Interviewer: The target is the IrrE N-terminal-like domain-containing protein from Bacillaceae, and the binder is a 66-residue minibinder. These are the starting sequences.
Target: MTNYIKQRVKKLTKKFKTNNPYDLANLLNINVLEWNLHKDIMGFYKYEKKTKWIVLNGNSNEKEKYFTCSHELGHSVLHERFNTPHLRRDTMFSINKLEREANAFAIELMLPDDVWNEYLTNYRSLTDLERVTGIPQNLLIAKLNQME
Starting binder: MMTLEEIKQKQAEKMQEAVDEFNRKYDEAKKNGEGKEVLYRIFDEFDKKLSEIQEEFEREKKELLQ

Predicted starting complex, target first:
């Protein structure tokens, strides 16, 4: 599972020569918007009539928006047409799988192996890693547990 | 007949109204201790409203350019 997503990310970043999700969104013709959403909503991806949007919560800090943009970009690349409300209600299992894949995409985009190894050398705690990356601790733990 | 600028302004106002309604309903549901199914339904209604607003905008824009 993770290897498939890792290869998709490597192919994408090599093609466009960037791992910045805002740059990639622009190059993929995805509209990135910021709205003042409820504090519990980080953002969402929407596909409507051949147009793609990433909506970020404008109330989030910049590092949180960077991670969220990476996550929603994952939906645009991996789940292009799975953004309708009825798909979210199909099953909790299906929703959880799509979210896990988008999280994996974001992690591999932001923390390719060499970057990840450098962070592990320079930082001693999950709190520090979360602060500097904007990635939630539970996902950082999941990355550590992969062991490659 | 509306100009493109007026159509864009109408869309922006409708989007803001949809966001405000979503935030209100979501916050109320959270305060009432509602479960995830209710929160998903509130988001689902928001998503459908956004689609309706975008569809109307595209129709009005297409009619203007004819």
């Amino acid at each position: 599972m993770t290897n498939y997503i890792k290869q998709r990310v490597k192919k994408l970043t090599k093609k466009f020569k960037t791992n910045n999700p805002y740059d990639l969104a622009n190059l993929l013709n995805i509209n990135v918007l910021e709205w003042n959403l409820h504090k519990d909503i980080m953002g969402f991806y929407k596909y409507e009539k051949k147009t793609k949007w990433i909506v970020l919560n404008g109330n989030s800090n910049e590092k949180e928006k960077y991670f969220t943009c990476s996550h929603e970009l994952g939906h645009s690349v991996l789940h292009e047409r799975f953004n309708t409300p009825h798909l979210r209600r199909d099953t909790m299992f299906s929703i959880n799988k799509l979210e896990r894949e988008a999280n994996a995409f974001a992690i591999e985009l932001m923390l390719p192996d060499d970057v990840w190894n450098e962070y592990l050398t320079n930082y001693r705690s999950l709190t520090d890693l979360e602060r500097v990356t904007g990635i939630p601790q539970n996902l950082l733990i999941a990355k550590l547990n992969q062991m490659e | 007949m509306m100009t493109l600028e007026e159509i864009k302004q109408k869309q922006a106002e409708k989007m803001q109204e949809a966001v405000d309604e979503f935030n209100r309903k979501y916050d109320e549901a959270k305060k009432n201790g509602e479960g995830k199914e209710v929160l998903y339904r509130i988001f689902d209604e928001f998503d459908k409203k956004l689609s309706e607003i975008q569809e109307e905008f595209e129709r009005e824009k297409k009619e203007l350019l004819q």
How does the starting design sit?

Designer: It lays two helices across a patch of strands and loops on the target. On helix 1, M15 and V19 rest against target W35, F22 and Y26 cover I41, N23 hydrogen-bonds to the backbone of N36 and H38, and K30 forms a salt bridge with D40. On helix 2, F43, F46 and L50 cover F44, with F46 and L50 also reaching W35, while D47 pairs with K46. Structures and binding labels alike are computed, the labels resting on interface scores from predicted structures; nothing here is measured.

Interviewer: Take helix 2 first. What does L50M do?

Designer: It is predicted to impair binding severely, so the starting design remains the running best. L50 touches both W35 and F44; M50 keeps only F44, and neighbouring F46 also loses W35. Both side chains are greasy, so the likely issue is shape: methionine seems not to fill leucine's place beside W35.

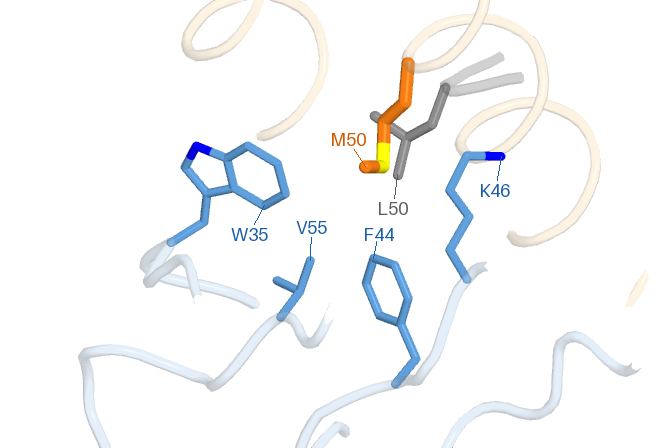
L50M in close-up, with the old side chain gray, the new one orange and target residues W35, F44, K46 and V55 blue. Dashes in these pictures mark polar contacts in a single prediction; the text goes by what most predictions agree on, which may be fewer bonds.

Interviewer: The next design carries four mutations: F22Y, Y26N, K30R and S51Y.

Designer: Computed binding goes down sharply, and none of the four is kept. Before the change, F22 and Y26 cover I41, Y26 also touches H38, K30 pairs with D40, and S51 hydrogen-bonds to K46 and E48. Afterwards the model finds no trustworthy placement for any of them. Losing the aromatic ring at 26 may contribute, but the set can't be untangled.

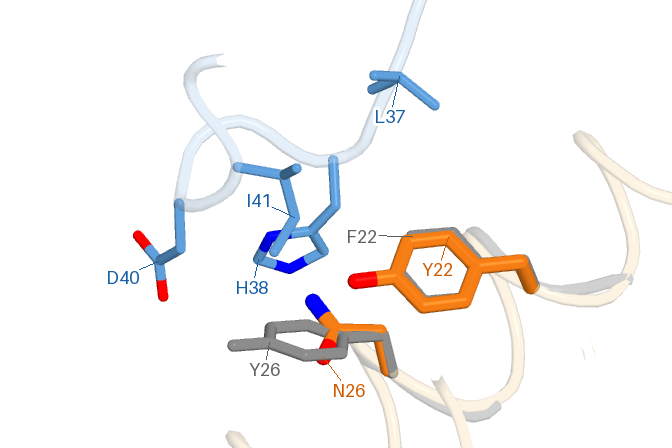
F22Y and Y26N laid onto the earlier design's pose, near target L37, H38, D40 and I41.

Interviewer: What about E55R, alone?

Designer: This one is superior by the score, and it becomes the running best. E55 lies against target K49 but also close to E48, another negative charge. R55 keeps K49 and forms a salt bridge with E48. Swapping a likely repulsion for an attraction is a plausible reason.

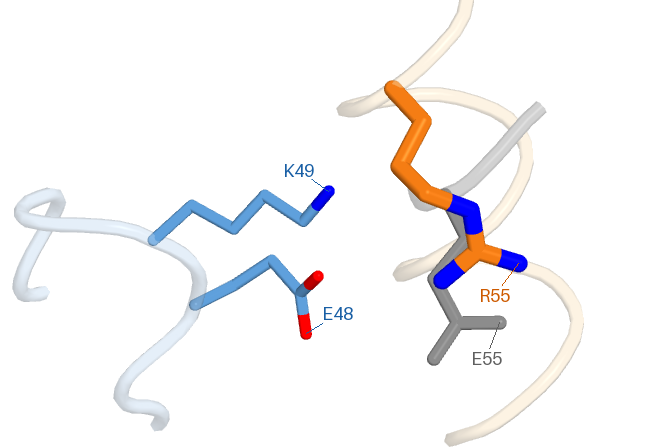
E55R beside target residues E48 and K49.

Interviewer: With R55 in place, the next design combines D27Y, S51R, Q54L and R55M.

Designer: It is predicted to be very harmful, and the running best stands. The old contacts are polar for the most part: D27 with H38, S51 with K46 and E48, R55 with E48, plus Q54 against E48 and W53. No reliable pose replaces them. S51R does put a positive charge where K46 lies, which may hurt, but nothing isolates it.

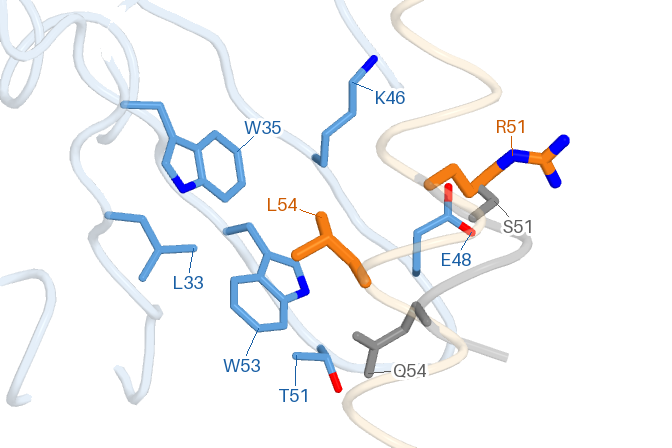
S51R and Q54L near target residues L33, W35, K46, E48, T51 and W53.

Interviewer: Back to position 50, now with L50N.

Designer: Binding is predicted to suffer badly, and L50 stays. In the running best it covers W35, F44 and the side chain of K46. With N50 the model is no longer sure how the binder sits. A polar amide is probably a poor substitute for a greasy side chain between two aromatic rings.

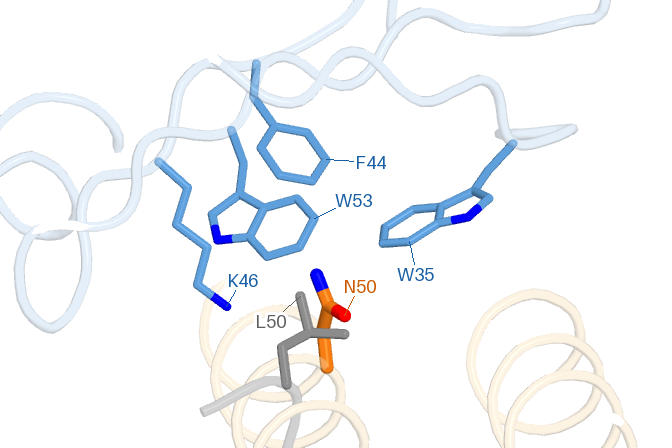
L50N near target residues W35, F44, K46 and W53.

Interviewer: And F46A, on the same helix?

Designer: By the score it is far inferior, so F46 is retained. That phenylalanine touches W35, L37 and F44 together. Alanine is much too small to cover all three, which probably explains why no dependable pose survives.

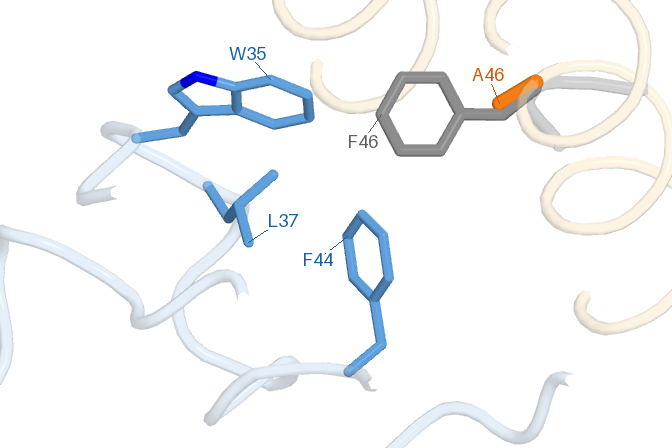
F46A laid onto the earlier design's pose, near target W35, L37 and F44.

Interviewer: On helix 1, what does M15L change?

Designer: Next to nothing: it is predicted to be harmless, and the running best keeps M15. M15 touches W35 and W53, whereas L15 keeps only W35. One greasy side chain stands in for another, and the lost W53 contact seems to matter little.

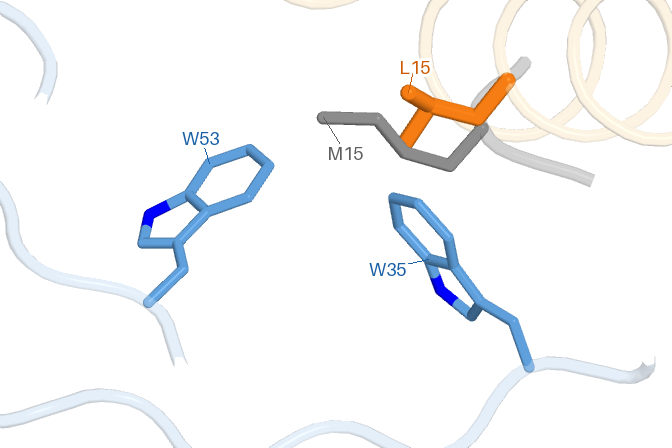
M15L near the two target tryptophans, W35 and W53.

Interviewer: Position 55 again. What follows from R55T?

Designer: Computed binding hardly moves, and R55 is kept. The salt bridge with E48 disappears, and T55 only grazes E48 and K49. That hints that the benefit of E55R comes more from removing a negative charge than from adding a positive one.

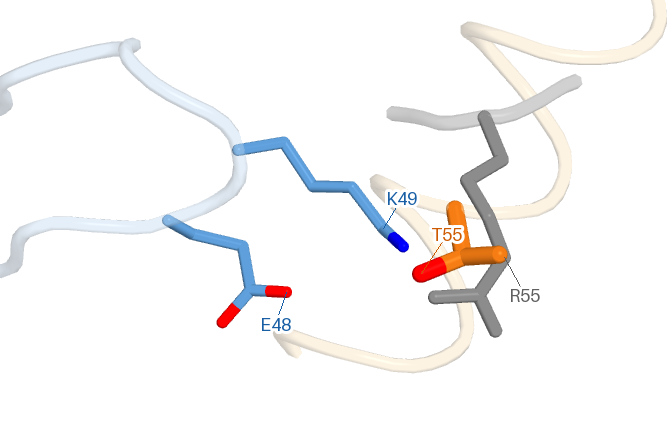
R55T beside target residues E48 and K49.

Interviewer: Now Y26W.

Designer: The mutation is predicted to improve binding, and W26 enters the running best. Y26 already lies against H38, D40 and I41. W26 holds all three, adds L87 and hydrogen-bonds to D40. The larger aromatic surface, still able to make a polar contact, is the likely advantage.

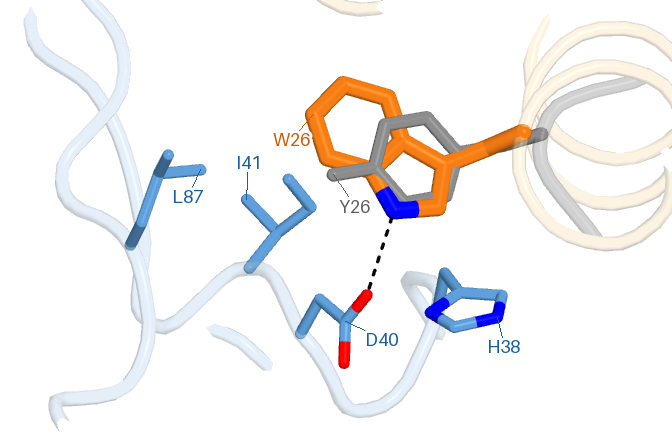
Y26W among target residues H38, D40, I41 and L87.

Interviewer: The next design makes four changes together: D27E, F43Y, L50Q and S51E.

Designer: Computed binding falls steeply, so all four are dropped. They replace a hydrogen bond from D27 to H38, contacts from F43 to F44 and P85, L50's greasy contacts, and S51's hydrogen bonds to K46 and E48. The model can't place the result with confidence. L50Q puts another polar amide at 50, a plausible share of the trouble, though the others may contribute.

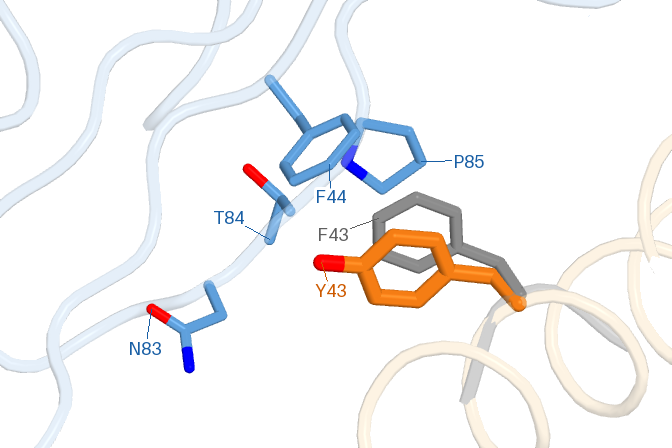
F43Y laid onto the earlier design's pose, near target F44, N83, T84 and P85.

Interviewer: What does D20N do?

Designer: It leaves the prediction essentially unchanged, and D20 stays. Neither D20 nor N20 has a lasting contact with the target, so losing this charge has little to act on.

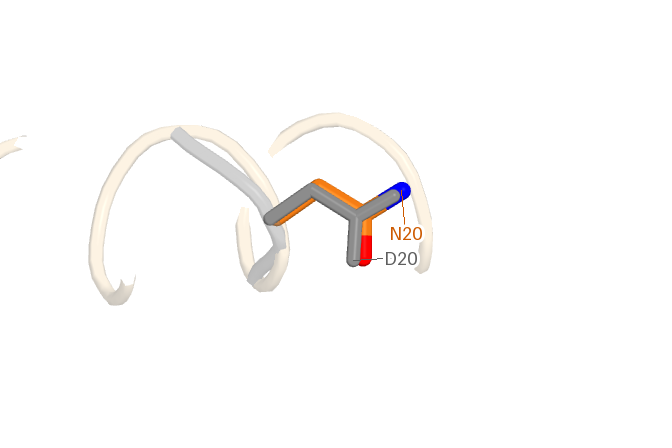
D20N, with no target residue close enough to be drawn.

Interviewer: And D27R?

Designer: Harmless, by the prediction, but no gain, so the running best keeps D27. The hydrogen bond to H38 goes, R27 makes only slight contact there, and N23 no longer rests on H38 either. Evidently the D27–H38 contact contributes little to the score.

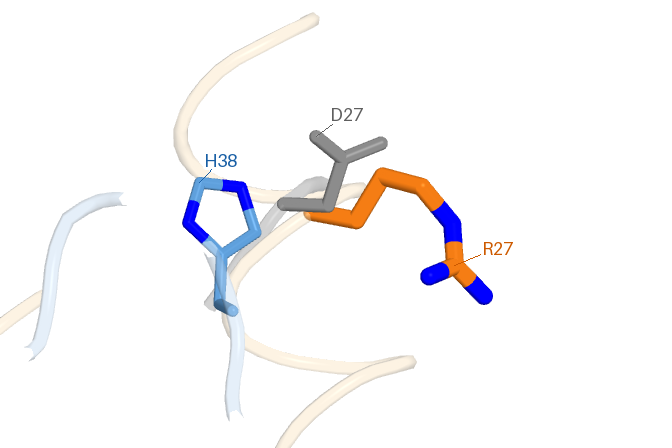
D27R next to target residue H38.

Interviewer: Another combination: N23S, F46L, D47E and Q54I.

Designer: It is predicted to impair binding greatly, and none of it is carried forward. S23 loses N23's hydrogen bonds to the backbone of N36 and H38, and L46 loses the contacts with W35, L37 and F44. E47 still pairs with K46 and picks up N83, while I54 gains K46 and E48 beside W53. The losses at 23 and 46 look the more likely cause, but their shares are unknown.

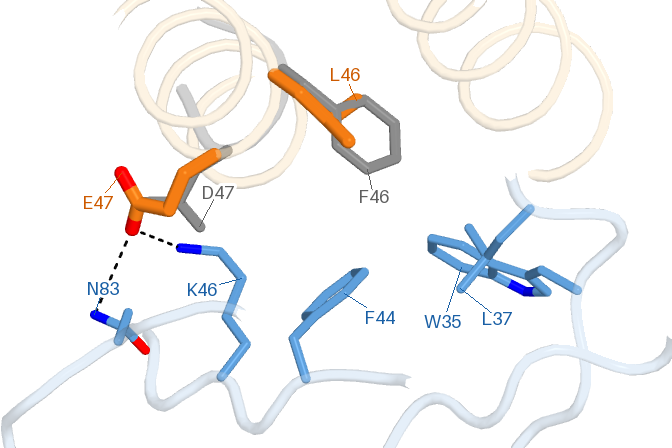
F46L and D47E near target residues W35, L37, F44, K46 and N83.

Interviewer: Then W26R, D27R, Y40D and I53T, in one design.

Designer: Far inferior by the score; the running best is untouched. W26 gives up its place against H38, D40, I41 and L87, and Y40 its contacts with P85 and L87. I53 has no steady target contact to lose, and D27R is harmless alone. Replacing the broad aromatic at 26 with a charged chain is a reasonable suspect, but no pose is clear enough to confirm it.

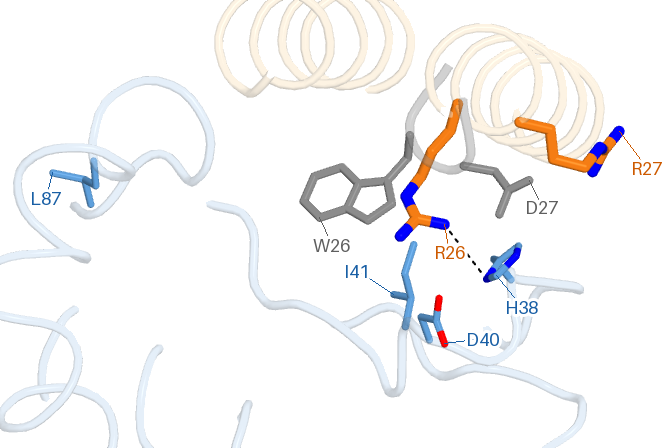
W26R and D27R near target residues H38, D40, I41 and L87.

Interviewer: What happens with K30H?

Designer: A large predicted loss, so K30 remains. K30 makes a salt bridge with D40; H30 makes only a hydrogen bond to it. Histidine is mostly uncharged at neutral pH, so a weaker attraction is likely, though the contacts alone don't account for so big a drop.

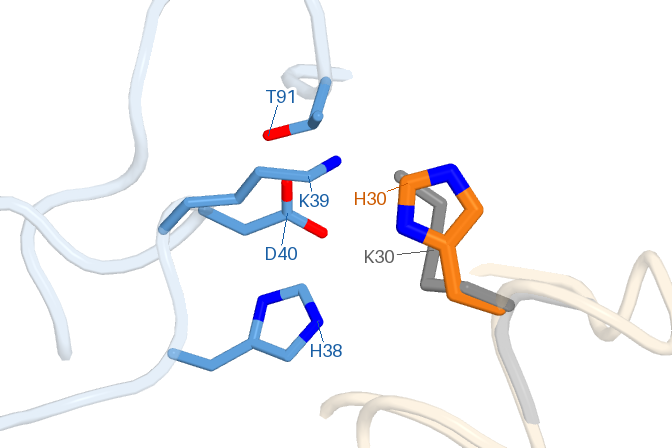
K30H near target residues H38, K39, D40 and T91.

Interviewer: And R55L?

Designer: It makes no real difference to computed binding, and R55 stays. The salt bridge with E48 gives way to contact with K49. As with threonine, an uncharged side chain does about as well as arginine here.

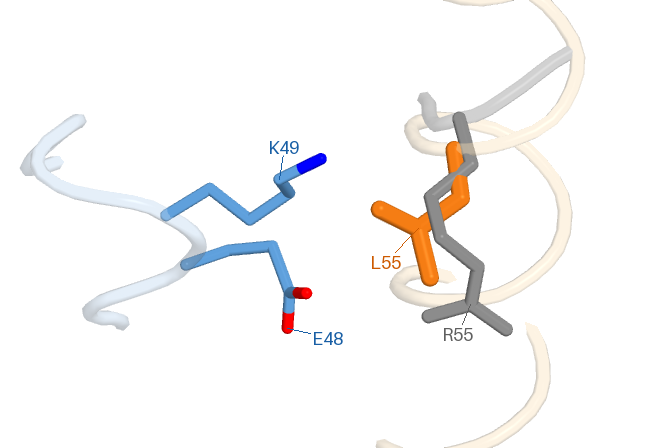
R55L beside target residues E48 and K49.

Interviewer: The next design has M2L, M15F, W26Y and D47Y.

Designer: Binding is predicted to get worse, and the running best holds. F15 adds W53 to W35, but Y26 loses D40 and L87. Y47 gives up the salt bridge with K46 for contacts with F44, K46 and N83 and a hydrogen bond to the backbone of Y45. Position 2 has no steady target contact either way. W26Y undoes a change that helps on its own, so it probably costs something; the rest can't be apportioned.

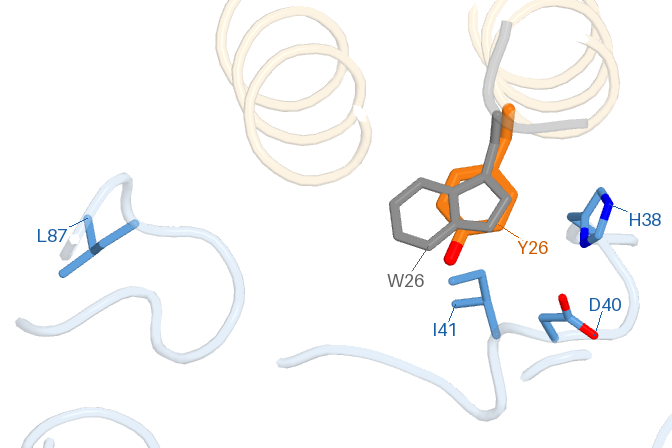
W26Y near target residues H38, D40, I41 and L87.

Interviewer: And M2L, M15W, D27R and Y40D together?

Designer: Computed binding goes up, and all four join the running best. W15 touches L33 as well as W35, and V19 now reaches L37. R27 and D40 have only slight contact with H38 and H86, and L2 has none that lasts. W26 trades L87 for R88. The wider aromatic at 15 may be what helps, but M15W is never tested alone, and Y40D could share the credit.

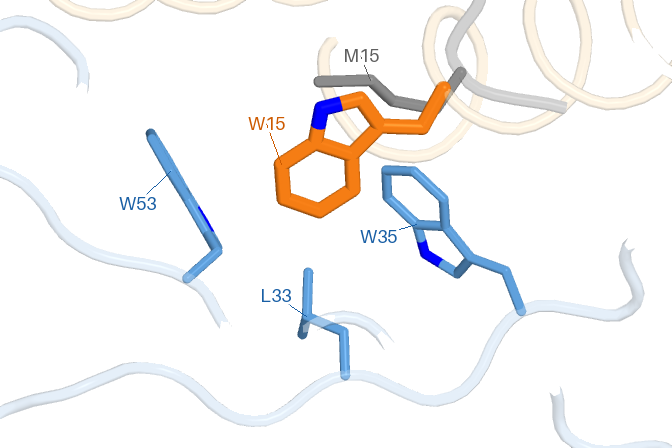
M15W near target residues L33, W35 and W53.

Interviewer: On that new background, what about W26L?

Designer: The mutation is predicted to be harmful, so W26 stays. L26 keeps H38 and I41 but loses D40, R88 and the hydrogen bond to D40. Leucine is greasy yet smaller and has no polar group, which fits the loss.

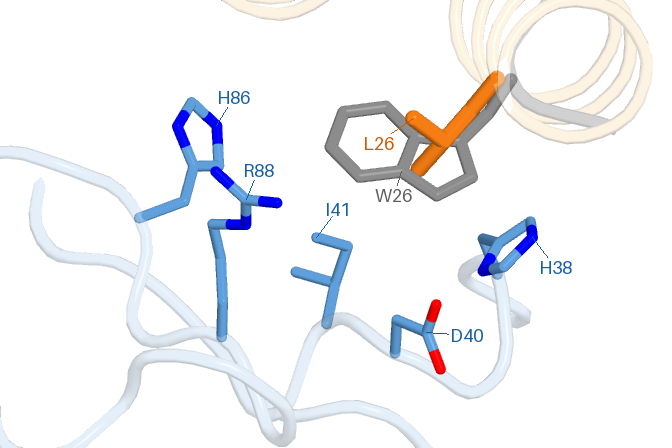
W26L near target residues H38, D40, I41, H86 and R88.

Interviewer: Which design is the overall best, then?

Designer: The one carrying M2L, M15W, Y26W, D27R, Y40D and E55R, predicted to be far better than the start. Whether it really binds is unknown.
Final binder: MLTLEEIKQKQAEKWQEAVDEFNRKWREAKKNGEGKEVLDRIFDEFDKKLSEIQREFEREKKELLQ

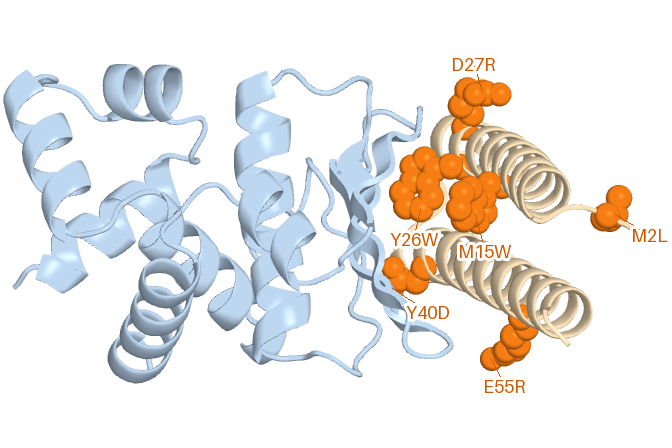
The whole final complex, target pale blue and binder pale orange, with the side chains that differ from the start as orange spheres.

Interviewer: What does this target want from a binder?

Designer: The predictions favor a greasy core facing W35, L37 and F44. Leucine suits position 50, where even methionine costs a lot, and phenylalanine suits 46, where alanine fails. Position 15 accepts methionine or leucine, and perhaps gains from tryptophan.

At the loop end, position 26 favors tryptophan over tyrosine or leucine, against H38, I41 and D40. Position 30 favors lysine facing D40; histidine is a poor swap.

Near E48, the thing to avoid is a negative charge at 55. Arginine, threonine and leucine score about alike there. Position 27 tolerates arginine, and position 20 tolerates asparagine.

N23, D47 and S51 make polar contacts worth keeping by default, but they change only in combinations, so their separate worth stays open.